# Side-chain replacements in a minibinder against a four helix bundle protein

The starting design was a 73-residue minibinder that laid its second and third helices against a four helix bundle protein from Candidatus Gottesmanbacteria. All structures and changes in binding described here were computed, not measured.

Target sequence: MSTFHDDKLWQEAYTAVLDLCELPDDNEVLVRAKKLGLKTLTTIADGVSRRDRRERDNKLRDAMGLIAGLRSLLSVAWAQEALDDDTFGKLDDAYESLANKLPR

Starting binder sequence: MAEKYLKILKPKLESMFANGNDSILNILVAIQVQINGMWAEAKEEGMSIKEFRKELRKFFDGALKVLKELMAS

The two are predicted to dock like this:
Amino acid sequence: MSTFHDDKLWQEAYTAVLDLCELPDDNEVLVRAKKLGLKTLTTIADGVSRRDRRERDNKLRDAMGLIAGLRSLLSVAWAQEALDDDTFGKLDDAYESLANKLPR
Amino acid sequence: MAEKYLKILKPKLESMFANGNDSILNILVAIQVQINGMWAEAKEEGMSIKEFRKELRKFFDGALKVLKELMAS
């Protein structure tokens, strides 16, 4: 029986959150984005640990909403020029890829 | 571009406020749905990143205006 640490979905979220947490704390939008990123990671860990498929899918759908909110905040920061093109592109691509692997 | 997606977003936000579904997360999700459409259109048409960022800024300015009107009521 695998733990959530062995789950490739969780591992992808973990890698993205490490990059996200490198962002500075001097912008309120980025602070909120980091909070959503951490919540996304714990929500995925919870979901992939569930033995019941319905409960798993419900948790992973919650993570979809968190990712959408997170990407919106990154887009705001990018439009405000608080986030450079390369950093925004890397993070947005990572979370888009993650979202595409969640159940829908 | 921005105007097209604001015309779609505005009634969705109005409905959310009328129904009490106007949490910050729900609003951000609604906004992201439109950004996804904008980005897909921008890529298909070969829009530069600089031009897309200008459209995205116009979109956020418009979205903020709509939200301010809804929160004032």
């Amino acid at each position: 029986m695998s733990t959530f640490h062995d789950d490739k979905l969780w591992q992808e979220a973990y890698t993205a959150v490490l990059d996200l947490c490198e962002l500075p704390d001097d912008n309120e939008v980025l602070v909120r984005a980091k909070k959503l990123g951490l919540k996304t990671l714990t929500t995925i860990a919870d979901g992939v640990s569930r033995r019941d498929r319905r409960e798993r899918d419900n948790k992973l759908r919650d993570a979809m909403g968190l990712i959408a909110g997170l990407r919106s905040l990154l887009s705001v920061a990018w439009a405000q020029e608080a986030l450079d093109d390369d950093t925004f592109g890397k993070l947005d691509d990572a979370y888009e890829s993650l979202a595409n692997k969640l159940p829908r | 571009m921005a105007e097209k997606y604001l015309k779609i977003l505005k009634p969705k936000l109005e409905s959310m406020f009328a129904n009490g579904n106007d949490s910050i997360l729900n609003i951000l999700v609604a906004i992201q749905v439109q950004i996804n459409g904008m980005w897909a259109e921008a890529k298909e048409e070969g829009m530069s990143i600089k031009e897309f960022r200008k459209e995205l800024r116009k979109f956020f300015d418009g979205a903020l205006k709509v939200l301010k009107e809804l929160m004032a009521s």

On binder helix 2, L25, L28, V29 and Q32 covered the target helix from G65 to L73, with hydrogen bonds to target S72. On helix 3, I49, F52, R53 and L56 gathered around target W78, while F60 lay over target S75, V76 and A79. Binder R53 and R57 formed salt bridges with target D85 and E81, respectively. Below, residues belong to the binder unless assigned to the target.

## Step 1. R53K

For R53K, the prediction was better binding than the starting design. On helix 3, arginine had packed against target W78 and A79 and paired with target D85. Lysine gave up the alanine contact but kept the others and also reached target E81. Placing one positive charge between two carboxylates probably accounted for the gain, and the variant became the running best.

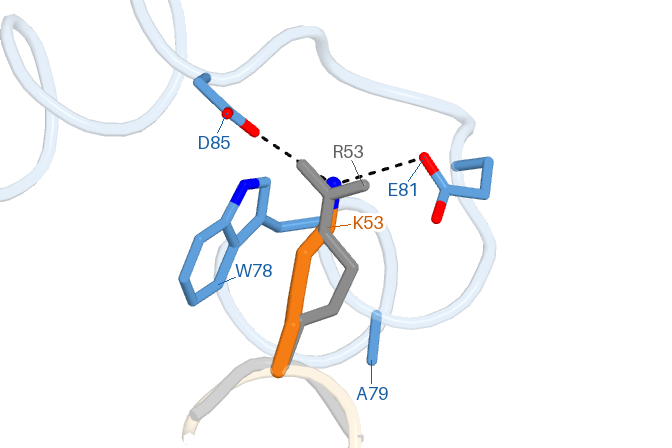
R53K, with the old side chain in gray, the new one in orange and target W78, A79, E81 and D85 in blue. Only one of the repeated predictions is pictured each time, with dashes for its possible hydrogen bonds; the discussion ignores those that don't recur across predictions.

## Step 2. Q32E

Scoring Q32E suggested far poorer predicted binding, and it was not kept. From helix 2, glutamine had rested on target A68, R71 and S72 and hydrogen-bonded to that serine's backbone. The variant could not be placed reliably. Glutamate has a similar shape but cannot donate a hydrogen bond, so it may have broken this link while burying a charge.

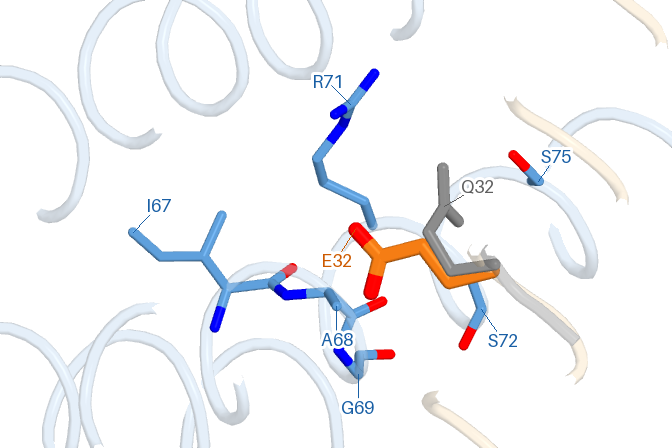
Q32E, laid onto the earlier design's pose, near target A68, R71 and S72.

## Step 3. L25Y

The computed affinity of L25Y came out far behind the running best. Leucine on helix 2 had packed against target L66. Tyrosine touched target G65 and L66 and hydrogen-bonded to their backbones, but V29 lost contact with target A68. The larger ring apparently disturbed the neighbouring fit by more than its new bonds repaid, and leucine stayed.

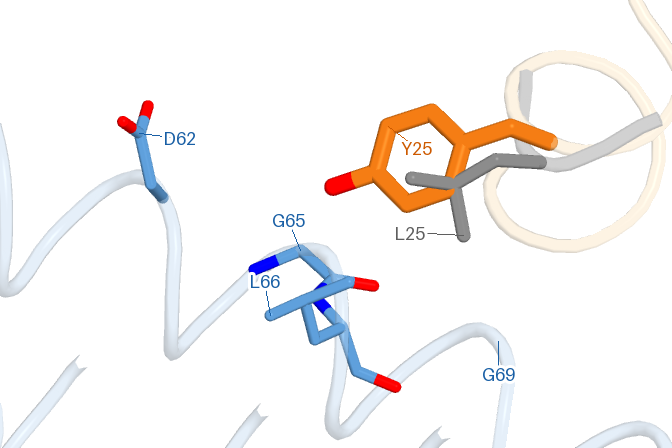
L25Y beside target D62, G65, L66 and G69.

## Step 4. K65E

Variant K65E showed essentially no change in predicted affinity and was not carried forward. Neither side chain at this helix 3 position made lasting contact with the target, which probably explained why even a charge reversal was tolerated.

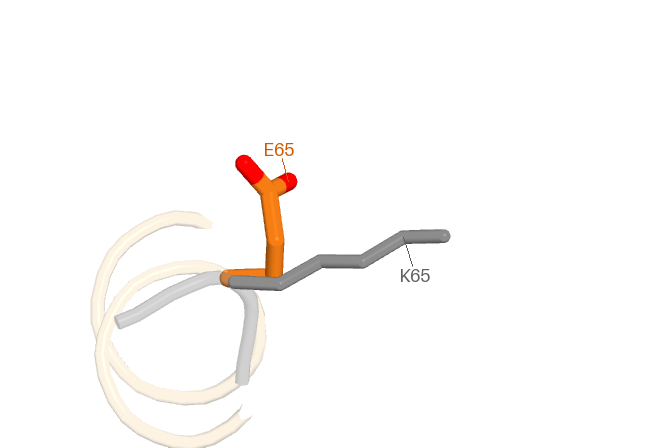
K65E, with no target residue near enough to draw.

## Step 5. W39I

The computed verdict on W39I was far worse binding, so tryptophan remained. In the running best, W39 on helix 2 had packed against target W78; with isoleucine, no dependable bound arrangement emerged. A short, branched side chain presumably could not replace the reach and broad surface of the indole ring.

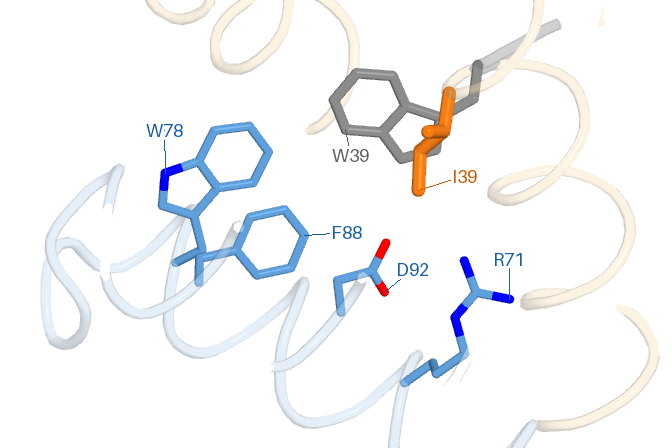
W39I with target R71, W78, F88 and D92.

## Step 6. Q34Y

Modelling Q34Y suggested about the same binding, and the running best stood. Neither residue at this helix 2 site engaged the target steadily. Nearby Q32 lost its packing against target S72, evidently at little cost.

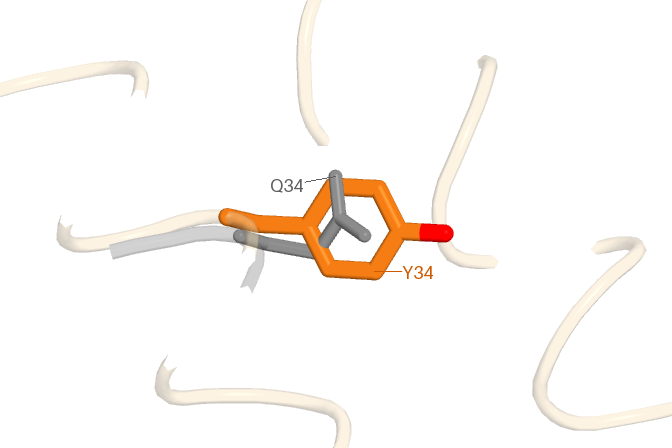
Q34Y, with no target residue within drawing distance.

## Step 7. F60T

Set against the running best, F60T came out ahead in predicted affinity and was adopted. Phenylalanine on helix 3 had spanned target S75, V76 and A79, whereas threonine touched only the valine. Meanwhile L56 gained contact with target S75, and R57 gained target Q80 while losing its salt bridge to target E81. Removing the bulky ring may have let the helix settle more comfortably.

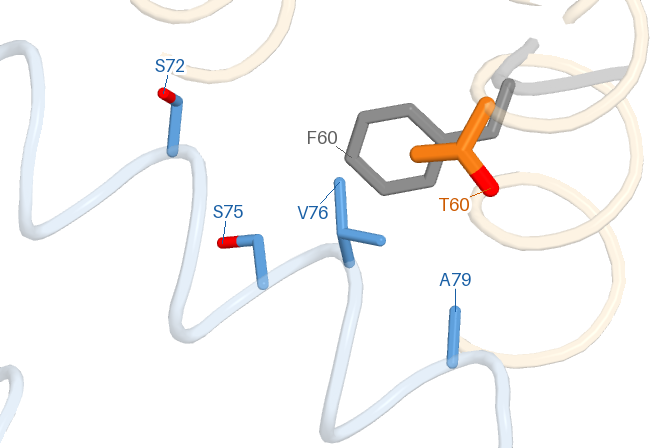
F60T against target S72, S75, V76 and A79.

## Step 8. F52Y

Variant F52Y suffered a large loss in predicted affinity and was set aside. Either ring on helix 3 packed against target W78, but with tyrosine present, W39 no longer did. The added hydroxyl may have crowded this aromatic cluster or sat poorly in its nonpolar surroundings.

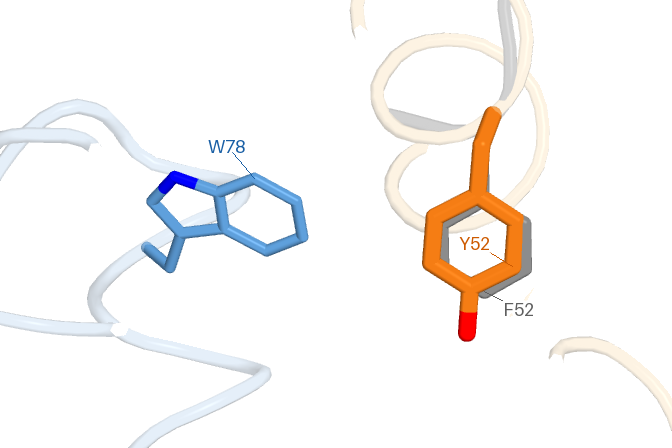
F52Y next to target W78.

## Step 9. L28H+V29L+N36Q

For L28H+V29L+N36Q, the prediction was far worse binding, and none of these helix 2 replacements was kept. L28 had lain on target G69 and L73, with a backbone hydrogen bond to target S72. V29 had covered target G65 and A68, and N36 had only grazed target R71.

The variant had no trustworthy placement. A polar ring or extra bulk could plausibly spoil a close fit over glycine and alanine, but the loss could not be assigned to any one replacement.

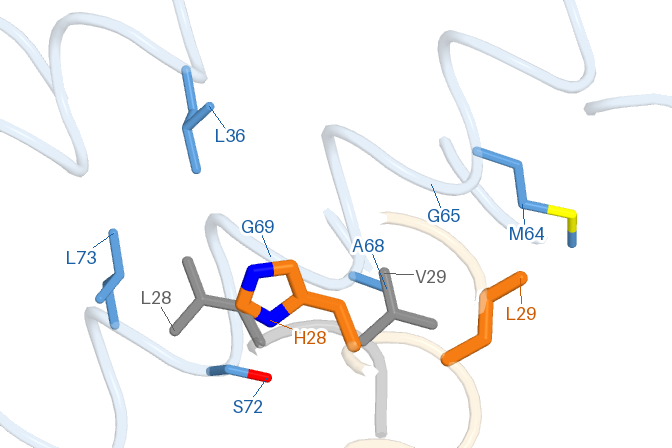
L28H+V29L near target G65, A68, G69, S72 and L73.

## Step 10. T60L

Scoring T60L suggested unchanged predicted binding, so threonine stayed. Both residues packed from helix 3 against target V76. With leucine, L56 lost target S75 and A79, and R57 lost target Q80, which implied that those contacts were either minor or compensated.

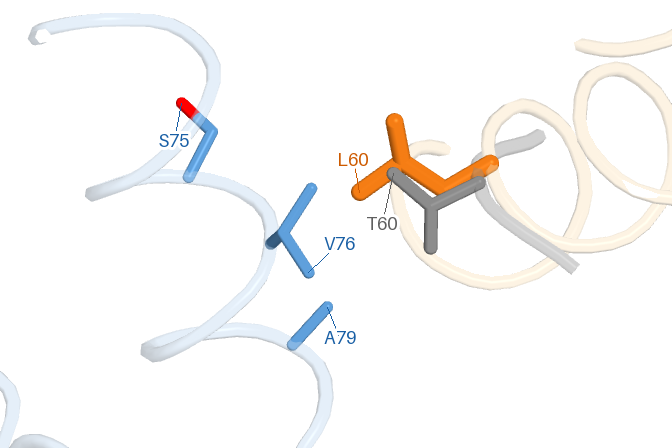
T60L beside target S75, V76 and A79.

## Step 11. N36D

The modelled affinity of N36D came out even with the running best, which was retained. Like asparagine, aspartate on helix 2 only brushed target R71. The charges were complementary, but no salt bridge formed in this model.

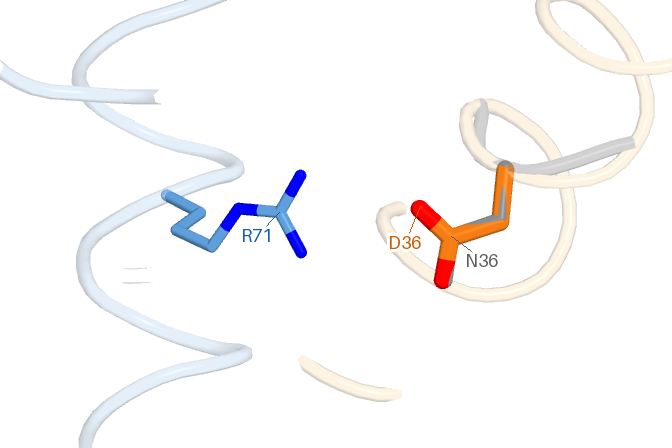
N36D near target R71.

## Step 12. I24E

Variant I24E gave a gain in predicted affinity and became the running best. Isoleucine on helix 2 had scarcely reached target R32, whereas glutamate formed a salt bridge with it. The likely benefit was that a little-used hydrophobic side chain became a charge partner.

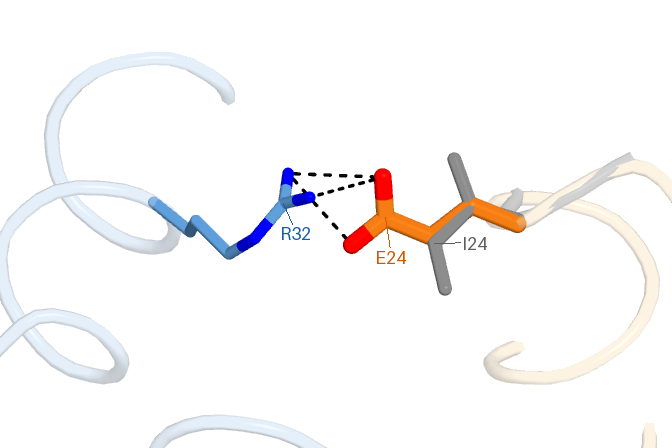
I24E with target R32.

## Step 13. R57L

The computed call on R57L was worse binding, and it was dropped. Arginine on helix 3 had packed against target A79 and Q80 and hydrogen-bonded to the alanine's backbone. Leucine kept only the packing on target A79. Losing a long, positively charged side chain near the acidic target E81 may have contributed to the cost.

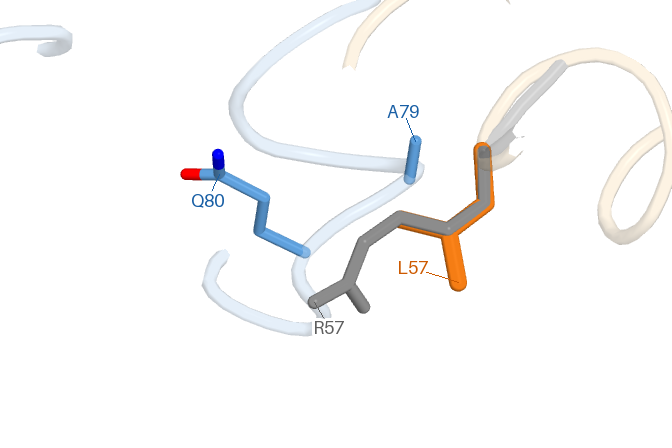
R57L beside target A79 and Q80.

## Step 14. I35M

Modelling I35M pointed to far poorer binding, so isoleucine remained. It had made only glancing contact from helix 2 with target S75, while methionine packed against target S72 and S75. L28 gained packing and Q32 gained hydrogen bonds with target S72, although R57 lost target Q80. These mostly added contacts did not explain the result.

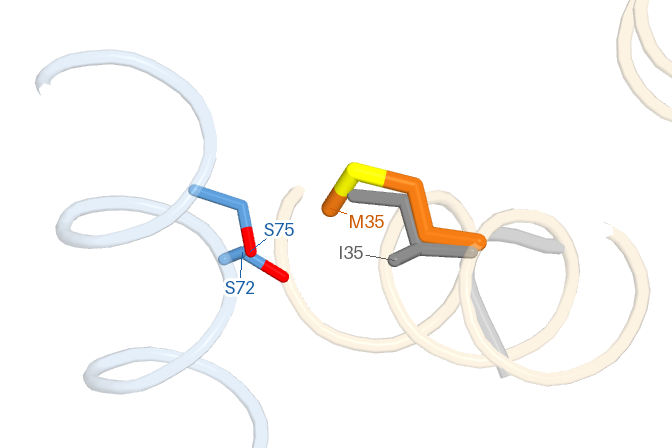
I35M against target S72 and S75.

## Step 15. L25A

The predicted affinity of L25A fell far behind the running best, and it was discarded. Alanine lost leucine's hold on target L66. Further along helix 2, L28 lost its backbone hydrogen bond to target S72, and V29 its contact with target A68. Together with L25Y, this suggested that a leucine-sized side chain helped seat the helix.

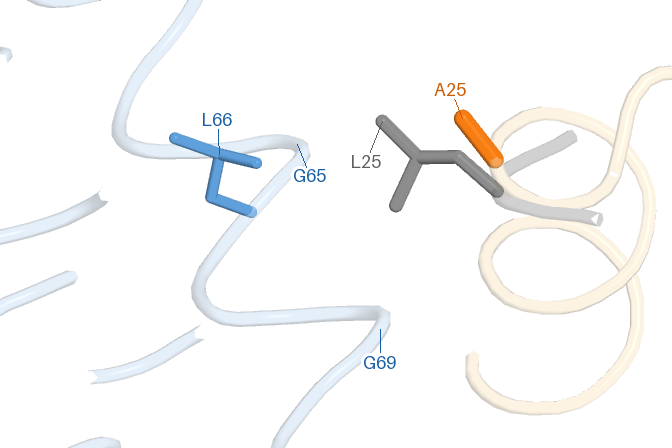
L25A near target G65, L66 and G69.

## Step 16. L56T

Variant L56T showed a loss in computed affinity and was not kept. Leucine on helix 3 had covered target S75, W78 and A79. Threonine retained only target W78, and W39 lost contact with that ring. The shorter, more polar side chain probably left the hydrophobic cluster less well filled.

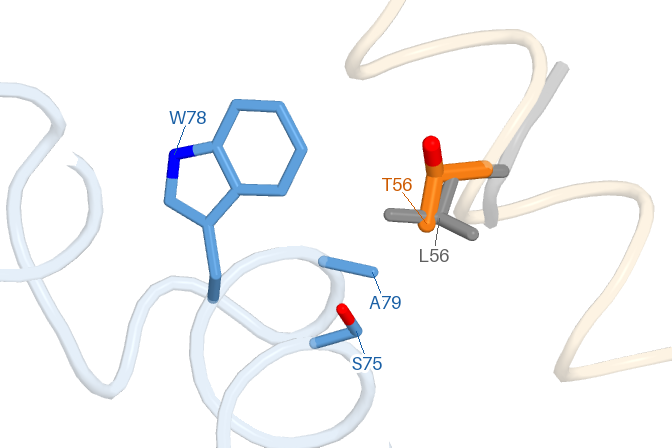
L56T with target S75, W78 and A79.

## Step 17. N36D+R57K+T60L

For N36D+R57K+T60L, the prediction was better binding, and all three replacements were adopted. On helix 2, D36 now formed a salt bridge with target R71, which asparagine had hardly touched. On helix 3, K57 merely skimmed target A79, giving up arginine's hydrogen bond and packing. L60 kept threonine's contact with target V76, and L56 lost target S75 and A79.

N36D and T60L had each been neutral on an earlier running best, and R57K was never tested alone. The new salt bridge may have helped, but the gain could be credited only to the combination.

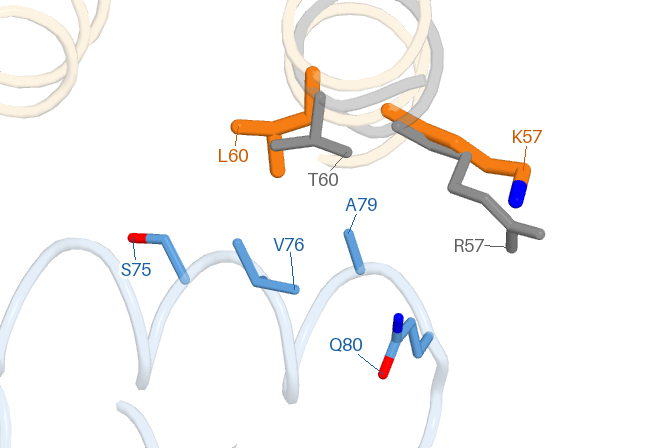
R57K+T60L beside target S75, V76, A79 and Q80.

## The final design

The best design overall came from step 17. It carried I24E+N36D+R53K+R57K+F60L relative to the start and was predicted to bind far better, with a confidently modelled interface.

Final binder sequence: MAEKYLKILKPKLESMFANGNDSELNILVAIQVQIDGMWAEAKEEGMSIKEFKKELKKFLDGALKVLKELMAS

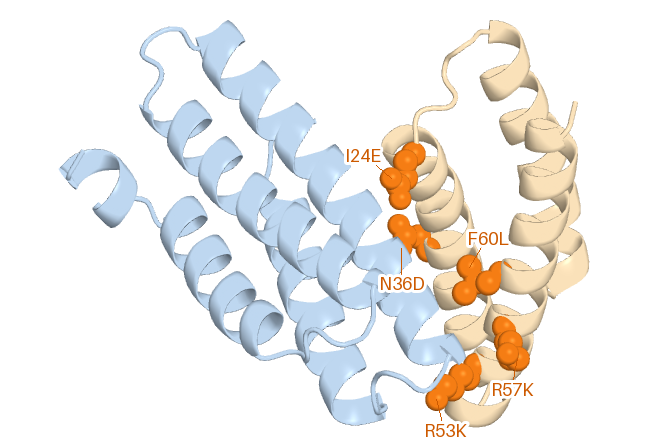
The final complex, with the target in pale blue, the binder in pale orange and side chains that differ from the start as orange spheres.

## What the target wanted from a binder

The predictions favoured a closely fitted, mostly hydrophobic centre. On helix 2, this meant leucine at 25 against target L66, L28 and V29 over the glycine-rich stretch, and a neutral glutamine at 32 bonding to target S72. Target W78 was best surrounded by W39, I49, F52 and L56. At binder position 60, threonine or leucine against target V76 appeared preferable to phenylalanine.

Around that centre, the models favoured complementary charges: glutamate at 24 for target R32, lysine at 53 for target E81 and D85, and, in the final combination, aspartate at 36 for target R71. The better designs also kept a basic residue at 57. Positions 34 and 65 were indifferent to the replacements tried.

The predictions argued against tyrosine or alanine at 25, an acid at 32, methionine at 35, smaller residues at 39 or 56, a hydroxyl on the ring at 52, leucine at 57, and L28H+V29L+N36Q as a set. Added contacts alone were a poor guide to predicted affinity, which responded better to preserving the central fit and matching the charges around it.